# Mutational analysis of an antibody Fv against NCAST_36_00620

The target is the UPF0434 protein NCAST_36_00620 from Mycobacteriales: MAHESTIDATLLGLLACPQDKGPLQLVRTEADASVLYNPRLRRAYPIDNGIPVLLVDEARDVGEAEHEFFTAQS

The starting Fv, with heavy and light chains each numbered sequentially, is: VH: QVQLQQWGAGLLKPSETLSLTCAVYGGSLRDSLWSWIRQPPGKGLEWIGEILSSGIPNYNPSLKSRVTMSVDTSKNQFSLKVSSVTAADTAVYFCARQDLTRSAIDVWGKGTTVTVSS VL: QSVLTQPPSASGTPGQRVSISCSGSSSNIGSYIVWWYQQLPGTAPKLLIFDNNKRPSGVPDRFSGSKSGTSASLAISGLRSEDEADYYCAASDNKDRMKVFGTGTKVTVL

Predicted structure:
Amino acid sequence: MAHESTIDATLLGLLACPQDKGPLQLVRTEADASVLYNPRLRRAYPIDNGIPVLLVDEARDVGEAEHEFFTAQS
Amino acid sequence: QVQLQQWGAGLLKPSETLSLTCAVYGGSLRDSLWSWIRQPPGKGLEWIGEILSSGIPNYNPSLKSRVTMSVDTSKNQFSLKVSSVTAADTAVYFCARQDLTRSAIDVWGKGTTVTVSS
Amino acid sequence: QSVLTQPPSASGTPGQRVSISCSGSSSNIGSYIVWWYQQLPGTAPKLLIFDNNKRPSGVPDRFSGSKSGTSASLAISGLRSEDEADYYCAASDNKDRMKVFGTGTKVTVL
Repeated sequence: MAHESTIDATLLGLLACPQDKGPLQLVRTEADASVLYNPRLRRAYPIDNGIPVLLVDEARDVGEAEHEFFTAQS
Repeated sequence: QVQLQQWGAGLLKPSETLSLTCAVYGGSLRDSLWSWIRQPPGKGLEWIGEILSSGIPNYNPSLKSRVTMSVDTSKNQFSLKVSSVTAADTAVYFCARQDLTRSAIDVWGKGTTVTVSS
Repeated sequence: QSVLTQPPSASGTPGQRVSISCSGSSSNIGSYIVWWYQQLPGTAPKLLIFDNNKRPSGVPDRFSGSKSGTSASLAISGLRSEDEADYYCAASDNKDRMKVFGTGTKVTVL
């Protein structure tokens, strides 16, 4: 049985958003994909094969509905 | 690949509630925002709102007080209600999908003509 | 509410280049990517340009998009009769927390 790798809590605490240097939240999309979310700038960074892609140009914008969905996971 | 089929009542009297439904074929409701956009005769496109499959909506602030959107995941459908209609709500109404990974409204229904009698 | 302003019309003869402007603000085009839609008479809009300047599969390369500051532009080179349509820009807007379509431009091929 294959499981998608998750970011452990120690690593998550060490990661910073490349735009504002602040903390990131590990959240799941409605299709159960993991992303690293900056709720301050509303930017989501992909995780590619368990590896965070913390590049400004690889982020996507998060709208109001998706922001509410992500923040409800805390 | 994803296709949208939409239906609903096309002729309304003032003060009635507009109700439209859009069925999604060839894909899941997840990973997308499901939108309604309208176009009055001879005029431009007006975004009404969008909804996630979880039921979380976002509405155009100028319409928010009269608009309700909903999702029925068991039927793979989403719906629009606009209460207290007037002649200003006469338009072609489109359902549409915004792919969240591409951030574009890329699939549209064929439209439903709604006429509110004066 | 925020408005994306386009000229109401543009025209050209076959083979000419036509450009359509889309003027917004820092709350929309200045902060977010721009889409363009083509709407042929009697049909639903079709995605023409996404991510400011990218074409979906099947859209000819004579359509091009660009963005600078708070404005965007769609260019149609080598104009053809089938390009006669309405064209709309679109972007997200963080002031009104919504998506906004431009006012629309009718392109006529003479």

All structures, and all judgments of whether a mutation strengthens, weakens or preserves binding, are computed rather than measured.

## Heavy Ser54 to Arg and light Arg97 to Glu

Introducing heavy Ser54 to Arg and light Arg97 to Glu is predicted to lower affinity sharply. In the starting design, heavy Ser54 hydrogen-bonds to target Glu30 and rests against Phe69, while light Arg97 forms a salt bridge with target Glu64. The mutant cannot be placed reliably. Repulsion between light Glu97 and target Glu64 is plausible, but neither mutation is isolated. The starting design remains the template for further mutation.

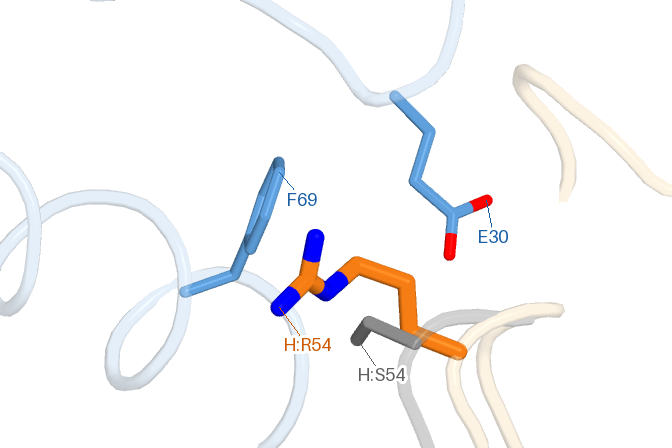
Heavy Ser54 to Arg, with the old side chain in gray, the new in orange, and target Glu30 and Phe69 in blue. Throughout, dashed lines are the polar contacts of just the one model drawn; the discussion ignores those that don't recur across predictions.

## Light Tyr32 to Phe and light Ile33 to Leu

Mutating light Tyr32 to Phe and light Ile33 to Leu leaves the Fv a much stronger predicted binder. Light Phe32 lies against target Asp61, as tyrosine does. Whereas light Ile33 has no stable contact, leucine meets Asp61 and hydrogen-bonds to it through its own backbone. Heavy Ser103 and light Lys54 gain hydrogen bonds to the target backbone at Asp61 and Asp57, respectively, while heavy Arg30 and Asp31 lose contacts around target Ala31. Closer seating around target Asp61 may outweigh those losses. Both mutations enter the template.

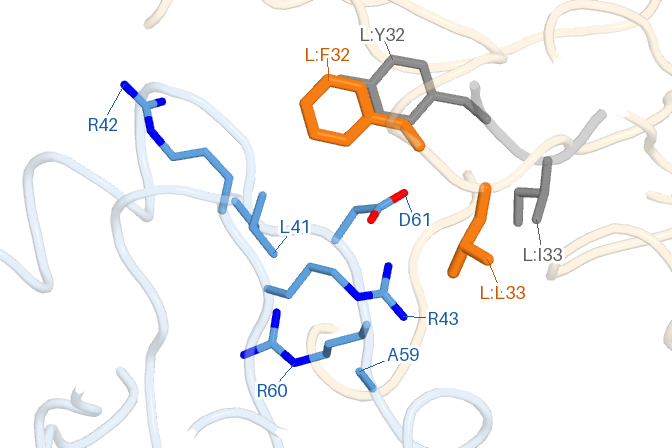
Light Tyr32 to Phe and Ile33 to Leu, with target residues including Arg60 and Asp61.

## Light Phe32 to Asn

Between the template and the light Phe32 to Asn mutant, the better predicted binder is the template, by far. The phenyl ring covers target Asp61, whereas the mutant yields no dependable binding mode. A small polar amide probably cannot replace that broad surface.

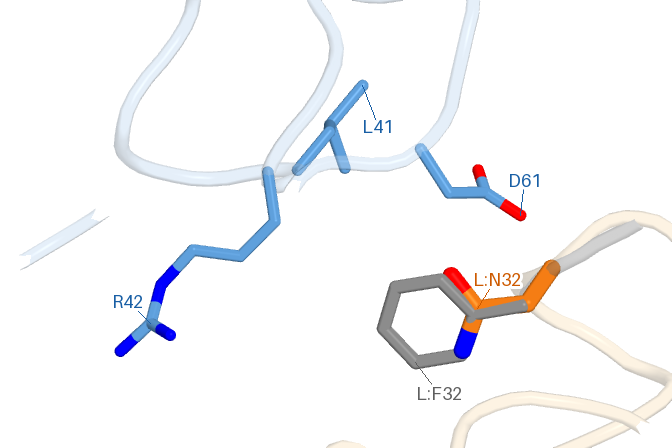
Light Phe32 to Asn, overlaid on the template pose, with target Leu41, Arg42 and Asp61.

## Heavy Ile56 to Arg

The heavy Ile56 to Arg mutant looks like a step backward in predicted affinity. Isoleucine sits against Ala65, Glu68 and Phe69 of a target helix. Arginine keeps these neighbors and adds a salt bridge to Glu68, so the contacts do not explain the decline. Desolvating and ordering a long, charged side chain may cost more than the bridge returns. Isoleucine is kept.

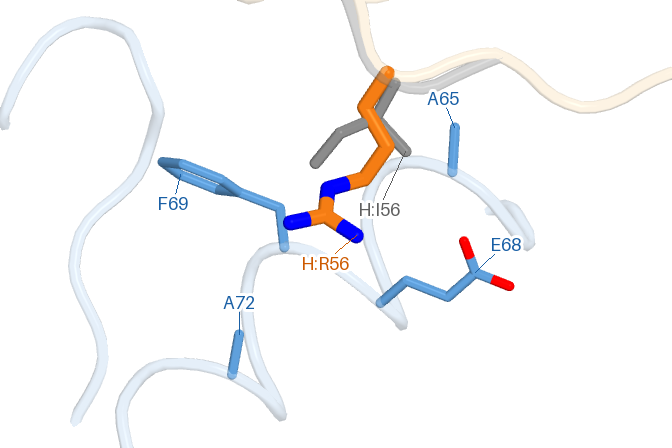
Heavy Ile56 to Arg, with target Ala65, Glu68, Phe69 and Ala72.

## Heavy Asn58 to Arg and light Arg97 to Asn

Against the template, the mutant combining heavy Asn58 to Arg with light Arg97 to Asn loses heavily on predicted affinity. Heavy Arg58 retains asparagine's contact with target Glu64, adds Ala65 and pairs with Glu68. Light Asn97, however, gives up the salt bridge to target Glu64 and scarcely reaches it. Heavy Glu50 gains hydrogen bonds to the target backbone but also approaches the like-charged Glu64. Leaving that carboxylate without its partner and near another acid may explain the loss. Neither mutation is retained.

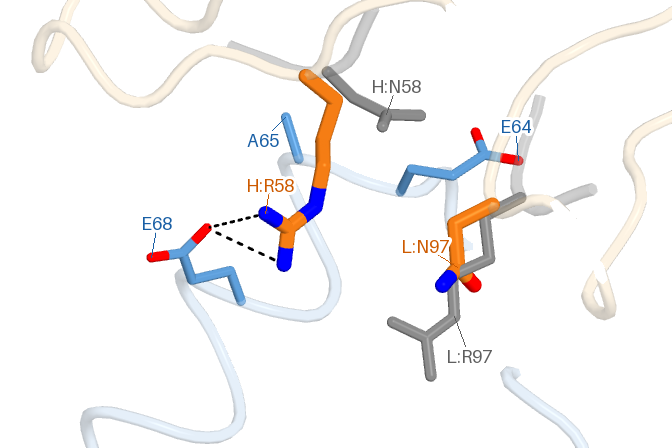
Heavy Asn58 to Arg and light Arg97 to Asn, with target Glu64, Ala65 and Glu68.

## Heavy Leu33 to Phe and heavy Leu52 to Tyr

For predicted binding, heavy Leu33 to Phe with heavy Leu52 to Tyr is strongly detrimental. In the template, heavy Leu33 grazes target Ala65, and heavy Leu52 nestles among target Glu30, Ala65 and Phe69. The mutant docks differently, with heavy Phe33 on target Asp20, Gly22 and Arg40, and heavy Tyr52 on target Pro23. One or both rings may be too bulky for the original site. The template is unchanged.

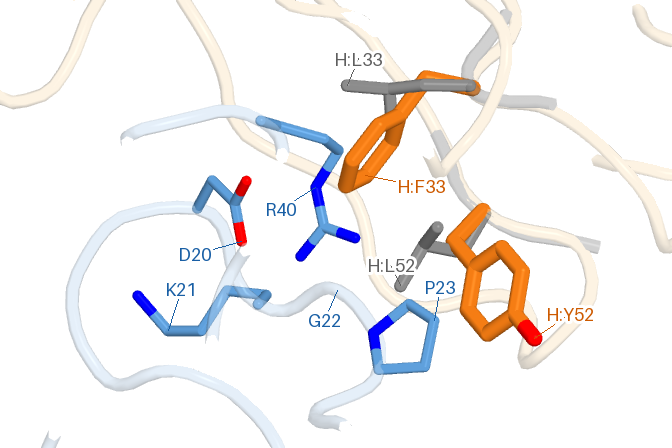
Heavy Leu33 to Phe and Leu52 to Tyr, with the template overlaid on the mutant pose beside target Asp20, Gly22, Pro23 and Arg40.

## Heavy Leu33 to Ile

Introducing heavy Leu33 to Ile raises predicted affinity. Where leucine only skims target Ala65, isoleucine settles against Glu66. Heavy Glu50 and Asn58 also gain contact with target Ala65, and heavy Arg30 with target Glu30. Because the two side chains are isomers, branching nearer the backbone seems to improve the fit to the helix. The mutation joins the template.

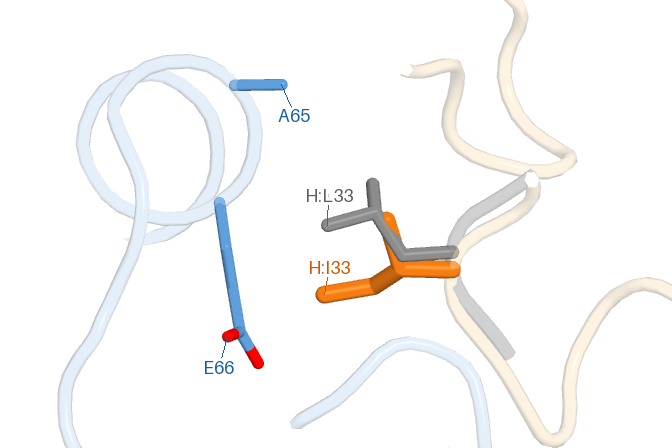
Heavy Leu33 to Ile, with target Ala65 and Glu66.

## Heavy Ile56 to Met and heavy Arg102 to Lys

Mutating heavy Ile56 to Met and heavy Arg102 to Lys leaves a weaker predicted binder. Methionine keeps target Ala65 and Glu68 but loses Phe69, and heavy Arg30 no longer rests on target Glu30. Heavy Lys102 merely brushes target Arg60, where arginine has no persistent contact. Poorer coverage of the helix is a likely cause, although the mutations are not separated. Both are discarded.

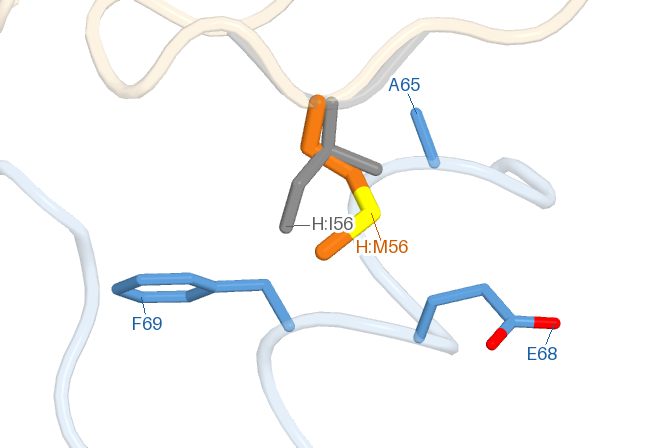
Heavy Ile56 to Met, with target Ala65, Glu68 and Phe69.

## Heavy Leu52 to Lys

Of the template and the heavy Leu52 to Lys mutant, the template is expected to bind far better and is retained. Leucine contacts target Glu30, Ala65 and Phe69, but no reliable complex emerges with lysine. Despite the nearby glutamates, this spot appears to need a nonpolar side chain.

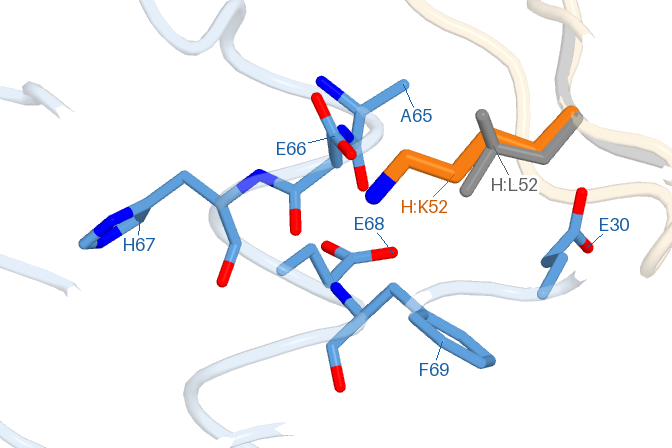
Heavy Leu52 to Lys, overlaid on the template pose, with target residues including Glu30, Ala65 and Phe69.

## Heavy Arg30 to Lys and heavy Ser54 to Arg

The mutant with heavy Arg30 to Lys and heavy Ser54 to Arg looks like a setback for modelled binding. Heavy Lys30 still touches target Glu30 but loses arginine's hydrogen bond to its backbone. Heavy Arg54 keeps the backbone hydrogen bond to Glu30, trades serine's side-chain bond for a salt bridge and reaches target Phe69. Short, well-placed hydrogen bonds may suit this loop better than charge pairing, though either mutation could be responsible. Neither is kept.

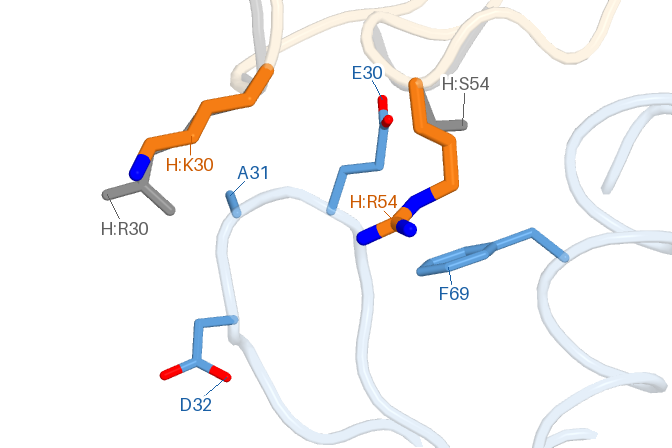
Heavy Arg30 to Lys and Ser54 to Arg, with target Glu30, Ala31, Asp32 and Phe69.

## Heavy Ser32 to Gly and heavy Asn58 to His

Against the template, the mutant with heavy Ser32 to Gly and heavy Asn58 to His wins on predicted affinity. Direct contacts offer little explanation: glycine, like serine, hardly meets target Glu30, and histidine, like asparagine, lies on target Glu64 and Ala65. Elsewhere, heavy Glu50 gains a hydrogen bond to the backbone of target Ala65, light Arg97 is no longer near the like-charged target Arg42, and heavy Arg30 loses packing against target Glu30. A subtle reseating may underlie the gain. Both mutations are carried forward.

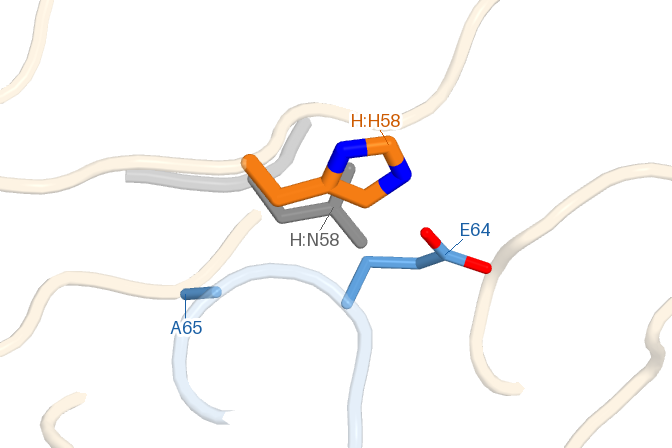
Heavy Asn58 to His, with target Glu64 and Ala65.

## Heavy Arg102 to Phe

For predicted binding, heavy Arg102 to Phe is essentially neutral. Either side chain makes only glancing contact with target Arg60, which probably explains why exchanging a charge for an aromatic ring matters so little. The template keeps arginine.

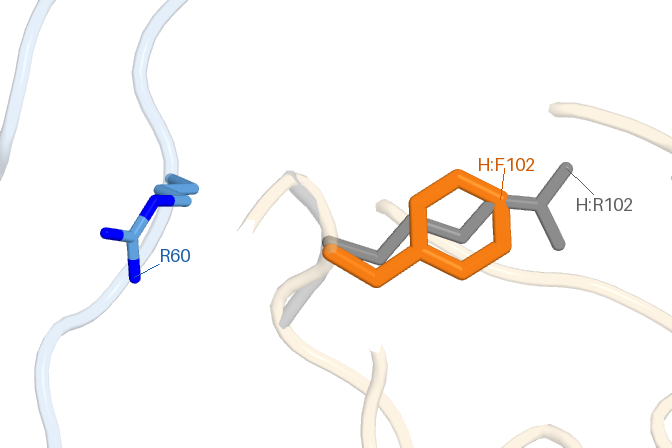
Heavy Arg102 to Phe, with target Arg60.

## Light Arg97 to Gln

Introducing light Arg97 to Gln roughly preserves computed affinity. Glutamine stays against target Glu64 and replaces the salt bridge with a hydrogen bond. Reaching Glu64 with a donor thus appears more important than carrying a positive charge, consistent with the poor reach of the shorter asparagine earlier. Arginine remains in the template.

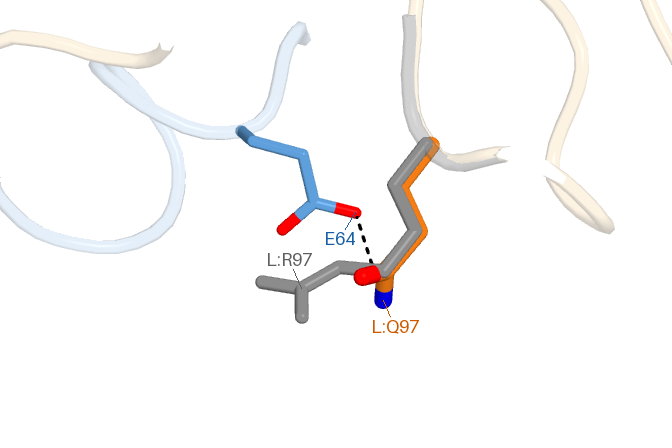
Light Arg97 to Gln, with target Glu64.

## Heavy Ile33 to Arg and heavy Ile56 to Leu

Mutating heavy Ile33 to Arg and heavy Ile56 to Leu leaves a far weaker predicted binder. In the template, heavy Ile33 meets target Glu66, and heavy Ile56 covers target Ala65, Glu68 and Phe69. The mutant has no trustworthy placement. Arginine is the more drastic change and may crowd the helix, but leucine could also contribute. Both isoleucines stay.

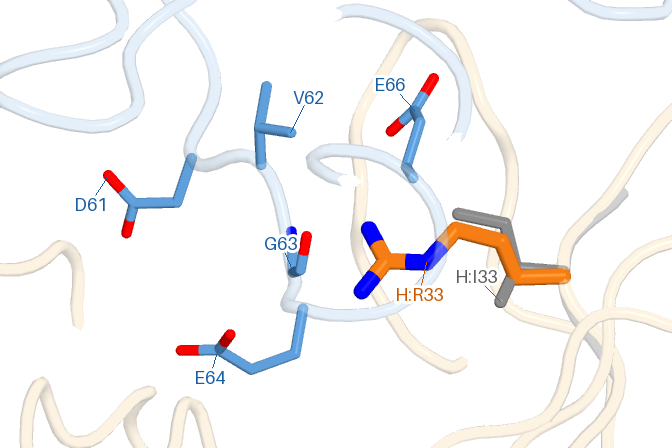
Heavy Ile33 to Arg, overlaid on the template pose, with target residues including Asp61, Glu64 and Glu66.

## Light Leu33 to Glu

Between the template and the light Leu33 to Glu mutant, predicted binding greatly favors the template. Leucine lies against target Asp61 and bonds to it through the backbone, whereas the mutant cannot be docked with confidence. A carboxylate here would probably repel Asp61 while removing nonpolar contact. Leucine is retained.

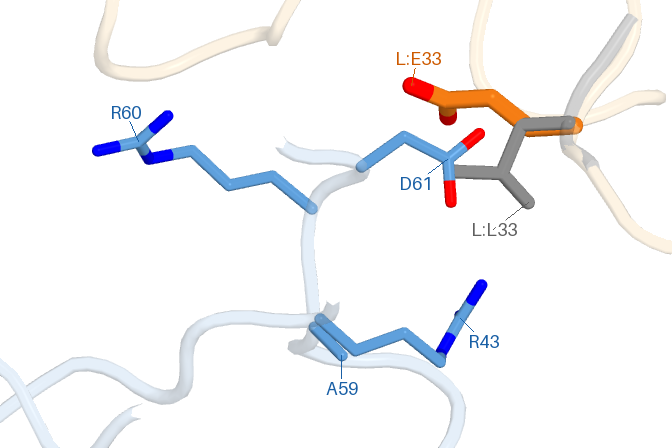
Light Leu33 to Glu, overlaid on the template pose, with target Arg43, Ala59, Arg60 and Asp61.

## Combined mutations and target preferences

The best design carries heavy Ser32 to Gly, Leu33 to Ile and Asn58 to His, with light Tyr32 to Phe and Ile33 to Leu. Its interface is confidently modelled, and it is predicted to bind far better than the starting Fv.

Its sequence is: VH: QVQLQQWGAGLLKPSETLSLTCAVYGGSLRDGIWSWIRQPPGKGLEWIGEILSSGIPHYNPSLKSRVTMSVDTSKNQFSLKVSSVTAADTAVYFCARQDLTRSAIDVWGKGTTVTVSS VL: QSVLTQPPSASGTPGQRVSISCSGSSSNIGSFLVWWYQQLPGTAPKLLIFDNNKRPSGVPDRFSGSKSGTSASLAISGLRSEDEADYYCAASDNKDRMKVFGTGTKVTVL

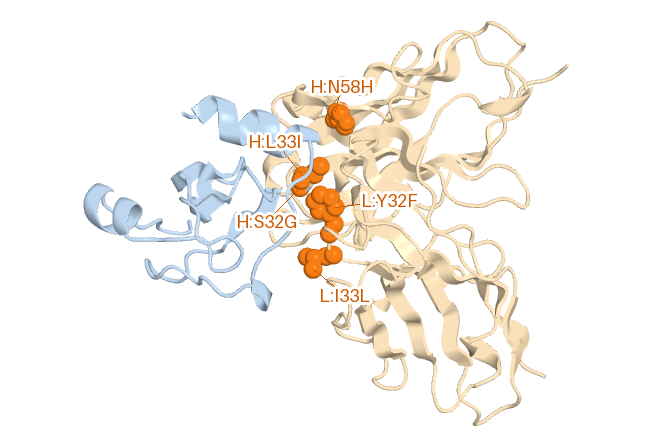
The final complex, with the target in pale blue, the Fv in pale orange and side chains differing from the start as orange spheres.

On the target helix spanning Glu64 to Phe69, the predictions favor branched nonpolar side chains: heavy Ile33, Leu52 and Ile56. Heavy His58 and Glu50 support them, and light position 97 suits a long donor, arginine or glutamine, directed at target Glu64. At target Glu30, they favor hydrogen bonds from heavy Arg30, Ser53 and Ser54. At target Asp61, they favor aromatic light Phe32 and aliphatic light Leu33, with hydrogen bonds to the same stretch from heavy Leu100, heavy Ser103 and light Lys54. Heavy position 102 appears peripheral.

Although the site is acidic, the predictions disfavor adding positive charge to the heavy-chain contacts, even when a salt bridge forms. They also argue against paired aromatics at heavy positions 33 and 52, a small polar residue at light position 32, and acids facing target Asp61 or, probably, Glu64.